Mutating a nanobody against the Montyvirus minor tail protein

The target is the minor tail protein of Montyvirus: MIRTALMNVGKLFEDRNKRVLDLFEQRLIDLAVDSRAQLSTAEADMRDASRNSGSKVKIEKAMEEYEIRKATIKVVDGLIGDLNAIMQRVHLGG

The starting nanobody, numbered sequentially like the target: EVQLLESGGGEVQPGGSLRLSCAASGFTFSSSNMSWYRQAPGKQREWVSTIYKNGYALYAESVKGRFTISRDNAKNTLYLQMSSLRAEDTAVYYCARPEGKSLLSIISGEGTVWGQGTLVTVKP

The two are predicted to dock like this:
């Protein structure tokens, strides 16, 4: 009875930790994809501003957005890569 | 009934390339994360790559930069483009739909639906 109850509490704690990790992983993956879509949009905005008599302000805003998205992608991809490497070591180490 | 059929395996020289395909049926392919695994003779099955339903791709460190996973949701087909192949890449390659969504579940392959496999042999 007590041993079974302790095992059940341990299982519940393990399950909650997995759900938290799943949400964090999903958020990182979603951000990576969203940032790439935003980068594509910023790149298109730079082309449109240049082609349509673009004001310096419009081009500068598009350039700033491009650099922000590029930096975000680098950070997020790095975090996902680090997490993947950790999980591979956890799997191999048991 | 979920069915996964791998093809495209064969013999190749070191440094060569192969493209594997996996025809999927019996589930909503476009809503699923999809993975490749491999098992070399005498070794445990290991995770190779996963492509998420949103298109994000992850790779085992041993194949990063050499393999490219892709999907065609219109054809319900998963691909693995392998290049710069090495002797240690020799294995039976399995297409899979992971049951779990966590990175650890995907890497471990627990509860995963497997294809029958396609043999890739890289000659020494």
């Amino acid at each position: 009875m007590i041993r079974t109850a302790l095992m059940n509490v341990g299982k519940l704690f393990e399950d909650r930790n997995k759900r938290v990790l799943d949400l964090f992983e999903q958020r990182l993956i979603d951000l990576a994809v969203d940032s790439r879509a935003q980068l594509s949009t910023a790149e298109a905005d730079m082309r449109d501003a240049s082609r349509n008599s673009g004001s310096k302000v419009k081009i500068e805003k598009a350039m700033e957005e491009y650099e922000i998205r590029k930096a975000t992608i680098k950070v997020v991809d790095g975090l996902i890569g680090d997490l993947n490497a950790i999980m591979q070591r956890v799997h191999l180490g048991g | 009934e979920v069915q996964l059929l791998e093809s495209g395996g064969g013999e190749v020289q070191p440094g060569g390339s192969l493209r594997l395909s996996c025809a999927a049926s019996g589930f909503t392919f476009s809503s699923s994360n999809m993975s490749w695994y491999r098992q070399a003779p005498g070794k445990q099955r290991e995770w190779v790559s996963t492509i998420y339903k949103n298109g994000y791709a992850l790779y085992a460190e041993s194949v990063k930069g050499r393999f490219t996973i892709s999907r065609d949701n219109a054809k319900n087909t998963l691909y693995l483009q392998m290049s710069s192949l090495r002797a240690e890449d020799t294995a039976v390659y399995y297409c899979a739909r992971p049951e779990g969504k966590s990175l650890l579940s995907i890497i471990s392959g627990e509860g995963t639906v497997w294809g029958q496999g396609t043999l890739v042999t890289v000659k020494p």

Nothing here is measured; all structures and outcomes are computational predictions.

Binder S102, in CDR3, grazes target D22 and E25. Does S102H leave predicted affinity intact?

Result: No, it drops, and the mutant has no reliable pose. Perhaps a ring is too bulky here.

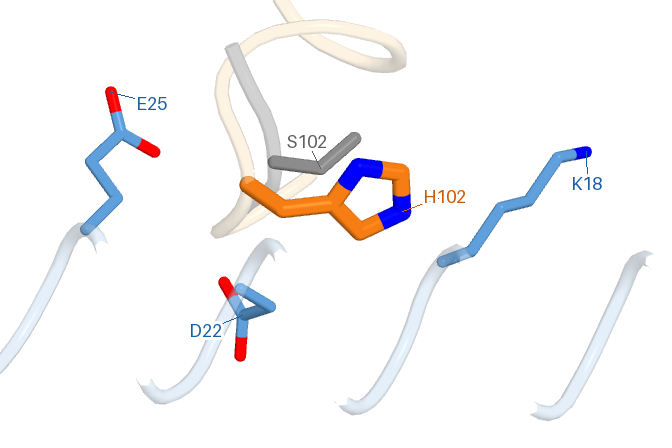
S102H with target K18, D22 and E25; close-ups show old side chains gray, new ones orange and target residues blue. Throughout, dashed lines are the polar contacts of just the one model drawn; some don't hold up in repeat predictions, and the text doesn't count them.

Binder A57 and P98 make no lasting target contact, while S108 brushes target H91. Up, down, or flat: predicted binding after A57P, P98N and S108K?

Result: Up, and this mutant becomes the incumbent, the design that subsequent mutations build on. K108 rests against target H91 and binder L103 gains target N84, although binder N54 loses a hydrogen bond to target D30. Lysine's reach may help, but no single mutation can take the credit.

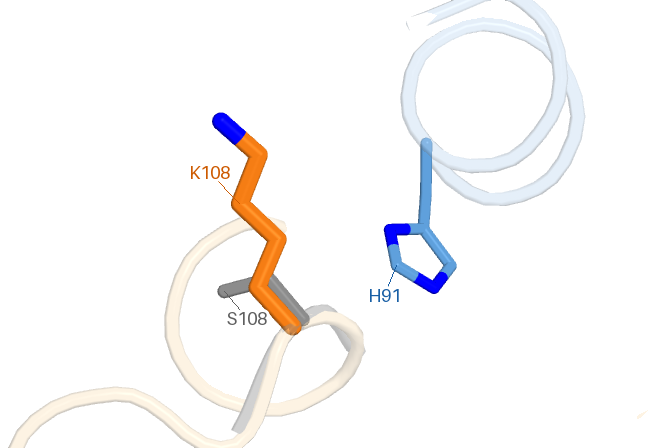
S108K with target H91.

Binder L104 lies against target M87, V90 and H91. Would you call L104M a predicted gain or loss for binding?

Result: Seemingly a loss. Methionine keeps M87 and V90 but loses H91, and binder N54 loses a hydrogen bond to the backbone of target I29. Branched leucine probably fills this largely nonpolar patch better.

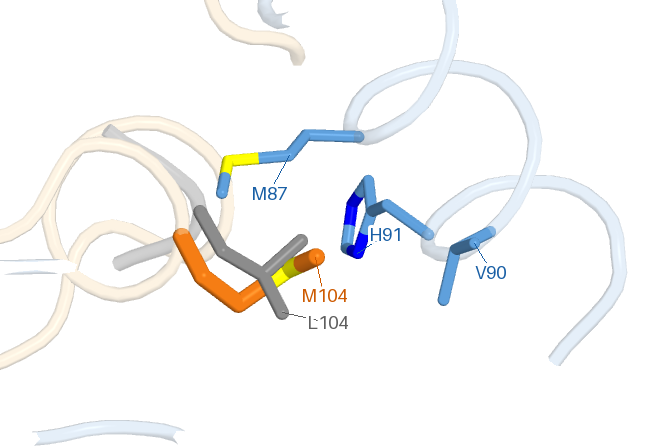
L104M with target M87, V90 and H91.

Binder Y56 touches target I29, A32 and I80 and hydrogen-bonds to D77. Binder K108 meets target H91, while binder F29 has no stable partner. True or false: F29V, Y56R and K108L together weaken predicted binding.

Result: True, and greatly. No dependable pose emerges. Losing the well-connected tyrosine is a plausible cause, though this mutant cannot separate the three effects.

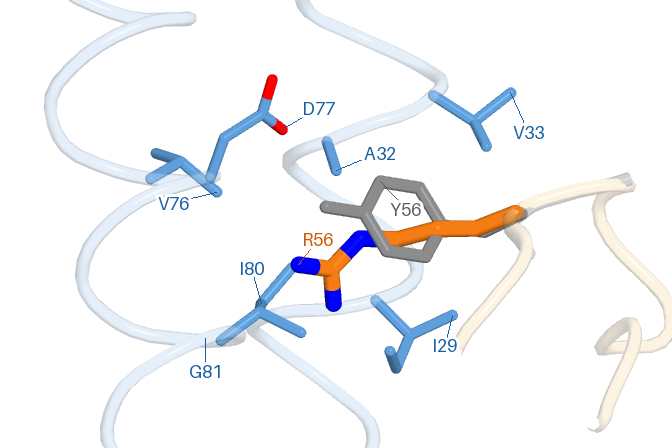
Y56R, overlaid on the earlier pose, with target I29, A32, D77 and I80.

Binder Y52 leans on target I29, and binder N54 bonds to that residue's backbone and touches target V33. Binder S102 skims target D22 and E25. Should we expect Y52F, N54F and S102T to boost binding?

Result: No, expect a steep decline, with no trustworthy pose. Removing two polar groups from CDR2 may matter, but the cause is unresolved.

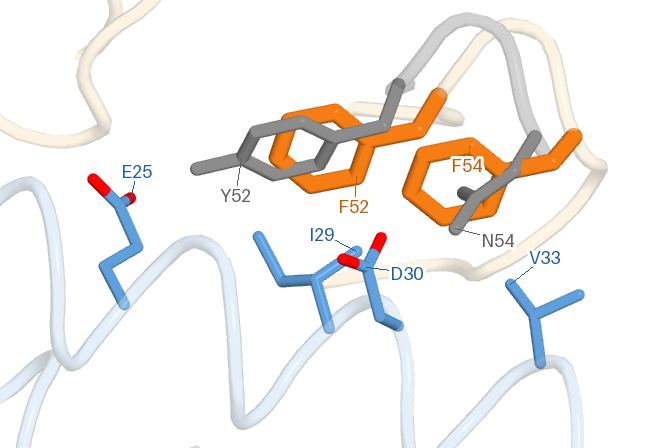
N54F and Y52F with target E25, I29, D30 and V33.

Binder N54 meets target I29 and V33, while binder L104 and I107 together cover target M87, Q88, V90 and H91. Do N54Q, L104N and I107F leave modelled affinity intact?

Result: No, it falls sharply, and the binder's placement is uncertain. Added polarity at 104 and bulk at 107 could both disturb the fit against this helix.

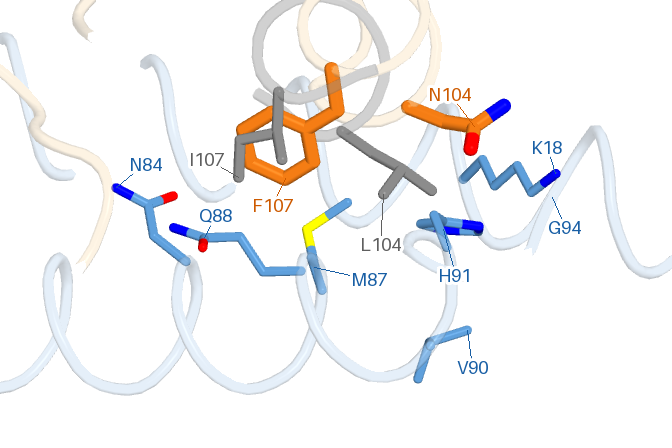
L104N and I107F with target M87, Q88, V90 and H91.

Binder I107 sits against target M87, Q88 and H91. Up, down, or flat: computed binding after I107L?

Result: Far down, without a credible pose. Leucine matches isoleucine in size and is similarly nonpolar, so where the side chain branches appears to matter.

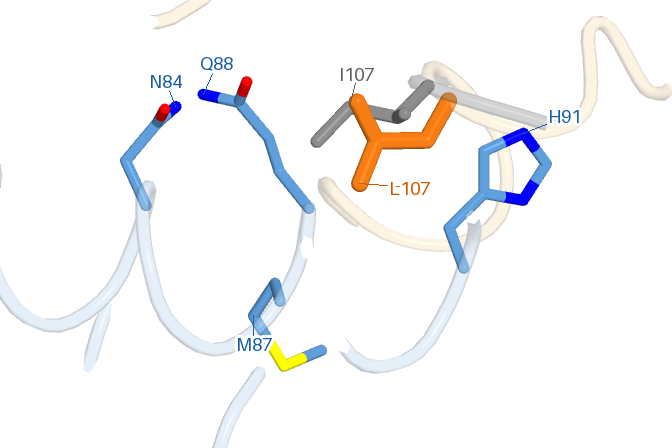
I107L with target N84, M87, Q88 and H91.

Binder S102 only just reaches target D22 and E25. In your view, is S102Y a gain or a loss for predicted binding?

Result: Seemingly a large loss. The mutant cannot be placed reliably. Together with the histidine result, this suggests little room for a ring.

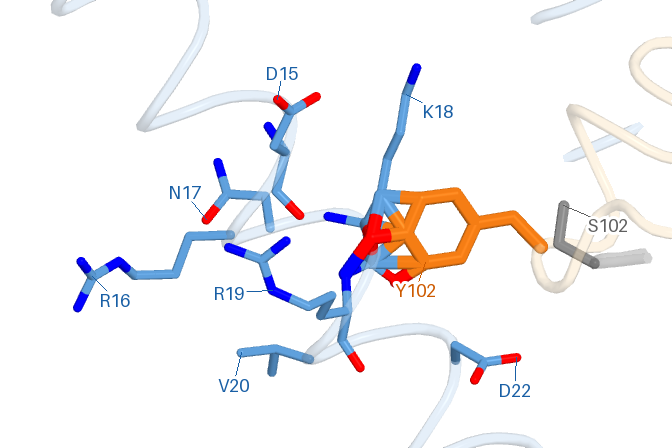
S102Y with target residues including K18, R19 and D22.

Binder Y56 contacts target I29, A32 and I80 and hydrogen-bonds to D77. True or false: Y56K makes a weaker predicted binder.

Result: True, much weaker, and the pose is undetermined. Lysine could in principle pair with aspartate, but it probably cannot replace the ring's broad nonpolar face.

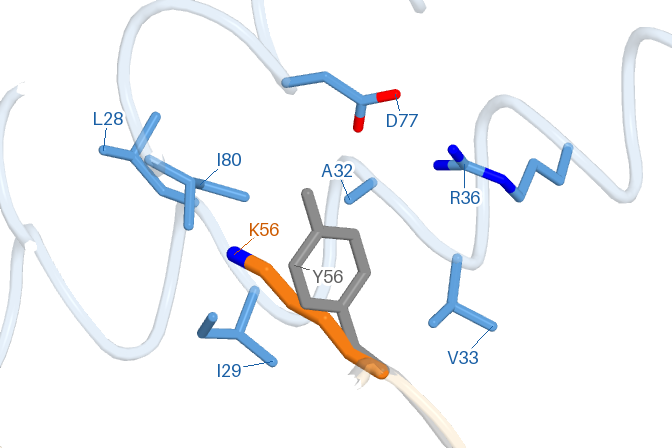
Y56K, overlaid on the earlier pose, with target I29, A32, R36, D77 and I80.

Binder K108 rests on target H91. Should we expect K108N to boost binding?

Result: No, expect essentially no change. Asparagine hydrogen-bonds to H91, apparently an even trade for lysine's packing. The incumbent keeps K108.

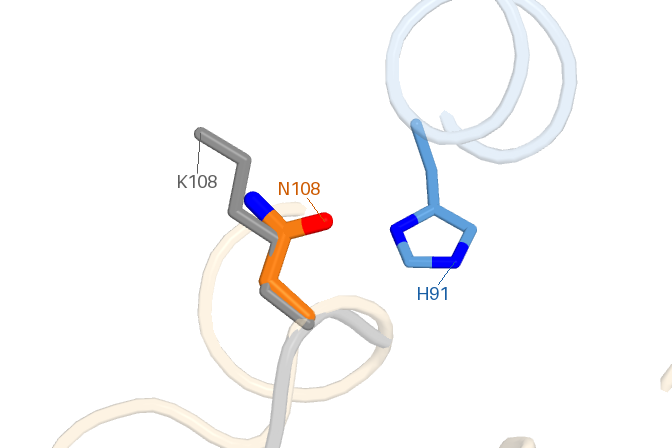
K108N with target H91.

Binder L103 contacts target E25, L83, N84 and M87, with a backbone hydrogen bond to E25. Does L103I leave predicted affinity intact?

Result: No, it actually increases, and I103 joins the incumbent. It keeps the hydrogen bond and the contacts with target E25 and M87, but gives up L83 and N84. These contacts do not explain the gain; isoleucine may better suit the loop's shape.

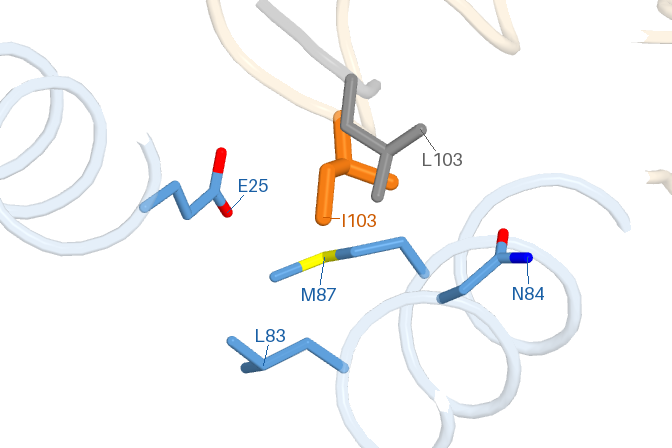
L103I with target E25, L83, N84 and M87.

Binder L58 lightly brushes target I80 and N84. Up, down, or flat: modelled binding after L58E?

Result: Down, by a lot, with no clear pose. A charge beside nonpolar target I80 may be costly, since glutamate prefers to stay in water.

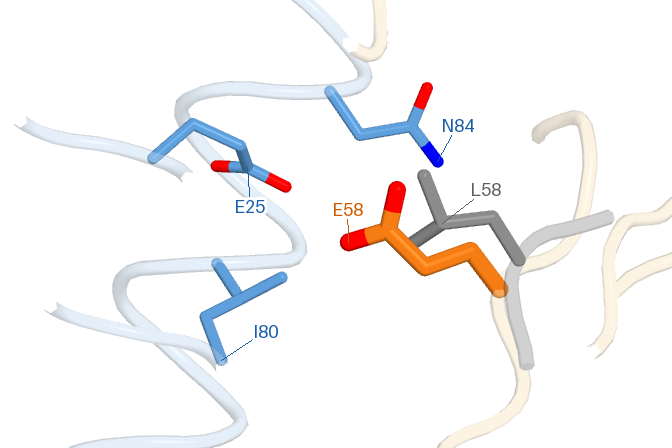
L58E with target E25, I80 and N84.

Binder Y56 now touches target I29, A32, V33 and I80, still bonding to D77. Would you judge Y56R alone a predicted gain or loss?

Result: Seemingly a heavy loss, and no pose is convincing. Neither arginine nor lysine substitutes for tyrosine, suggesting that ring packing matters more here than a charge opposite target D77.

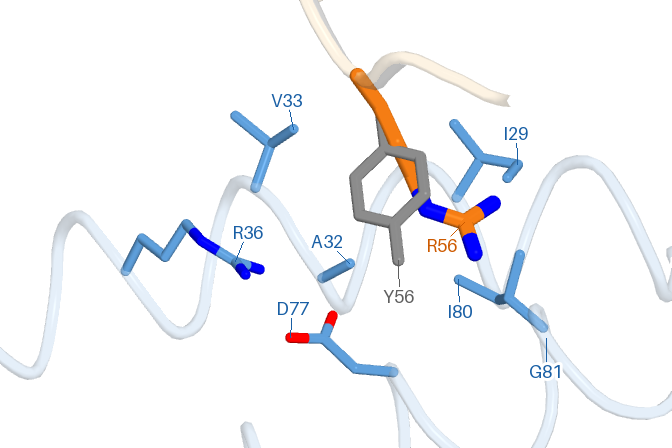
Y56R, overlaid on the earlier pose, with target I29, A32, V33, D77 and I80.

Binder S105 has no persistent contact with the target. True or false: S105D weakens computed binding.

Result: False; it barely shifts. Aspartate forms a salt bridge with target K18 but sits near the negative target D22, so attraction and repulsion may cancel. S105 stays.

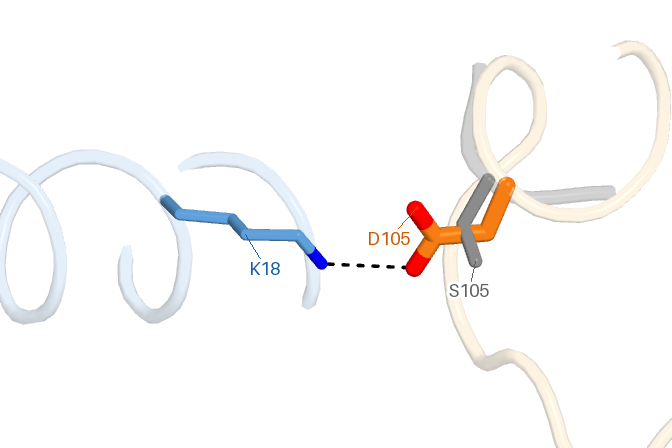
S105D with target K18.

Binder I107 still presses on target M87, Q88 and H91. Should we expect I107N to boost binding?

Result: No, expect a large decline. The pose is unreliable, and polar asparagine is probably a poor stand-in for isoleucine's closely fitted hydrocarbon.

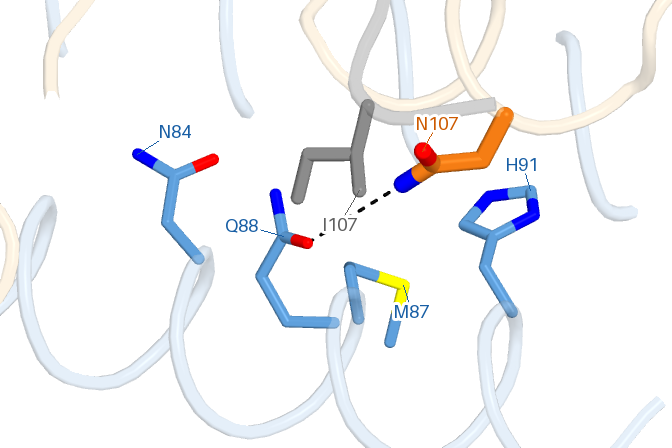
I107N with target N84, M87, Q88 and H91.

Binder N98 and E99 have no regular target partners, while I103 touches target M87 and bonds through backbone to E25. Do N98P, E99L and I103L leave predicted affinity intact?

Result: No, it drops. L103 keeps the bond and lies against target L83, N84 and M87, while P98 and L99 make no lasting contact. Undoing L103I likely contributes, though the other mutations may also affect the loop.

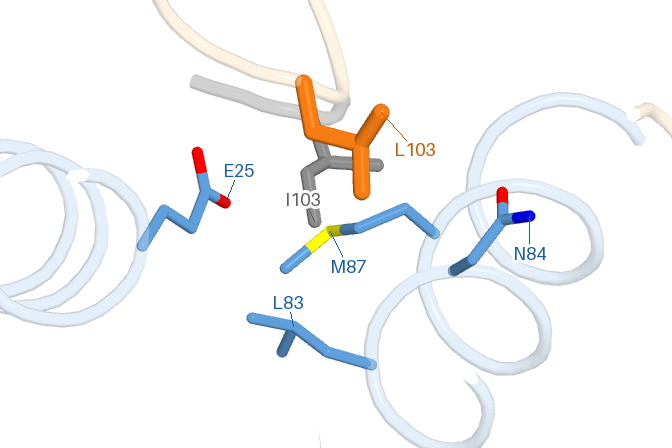
I103L with target E25, L83, N84 and M87.

Binder Y52 and K108 touch target I29 and H91, respectively. Binder N54 meets target V33 and now hydrogen-bonds to both D30 and the I29 backbone. Up, down, or flat: predicted binding after Y52I, N54L and K108Y?

Result: Steeply down, leaving the pose in doubt. Leucine's side chain cannot make asparagine's hydrogen bonds, but any of the three mutations could be responsible.

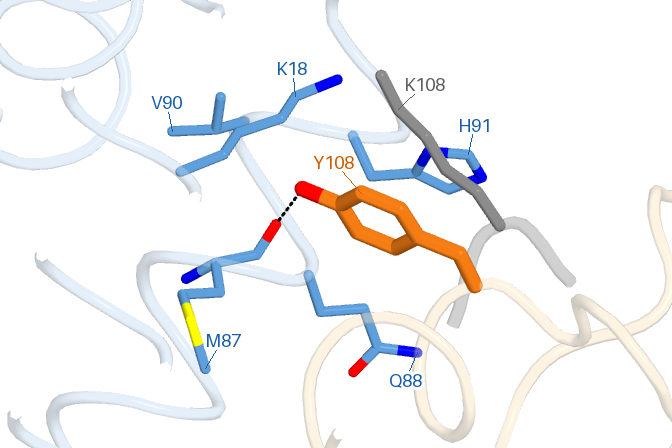
K108Y with target K18, M87, Q88, V90 and H91.

Binder N54 retains those contacts with target I29, D30 and V33. Is N54R, in your view, a gain or a loss for predicted binding?

Result: Seemingly a gain, and R54 enters the incumbent. Arginine forms salt bridges with target D30 and D34 and still touches V33, although binder Y56 loses its own V33 contact. A long, positive side chain likely suits these two acids, one helical turn apart.

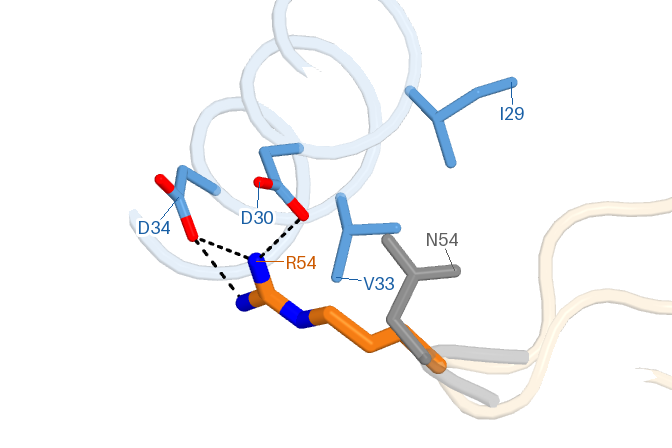
N54R with target I29, D30, V33 and D34.

The best design overall carries N54R, A57P, P98N, L103I and S108K, and is predicted to bind far better than the start: EVQLLESGGGEVQPGGSLRLSCAASGFTFSSSNMSWYRQAPGKQREWVSTIYKRGYPLYAESVKGRFTISRDNAKNTLYLQMSSLRAEDTAVYYCARNEGKSILSIIKGEGTVWGQGTLVTVKP

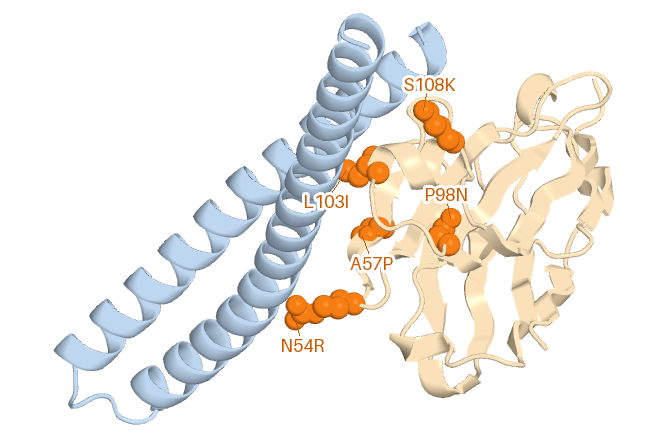
The final complex, with the target pale blue, the binder pale orange and side chains changed from the start as orange spheres.

What, then, does this helical target want? In the binder's CDR2, the predictions favor arginine at 54 facing target D30 and D34, and tyrosine at 56 covering target I29, A32 and I80 while bonding to D77. Binder Y52 adds contact with target I29. Binder W47 lies against target N84 and Q88, supported by backbone hydrogen bonds involving binder Y59 and E61, though these three positions are untested.

In CDR3, the predictions favor precisely shaped, branched nonpolar side chains: I103, L104 and I107, gathered around target M87, V90 and H91. Binder position 108 accepts lysine or asparagine, and 105 serine or aspartate. The predictions argue against rings at 102, positive charge at 56, glutamate at 58, methionine at 104, and asparagine or even leucine at 107.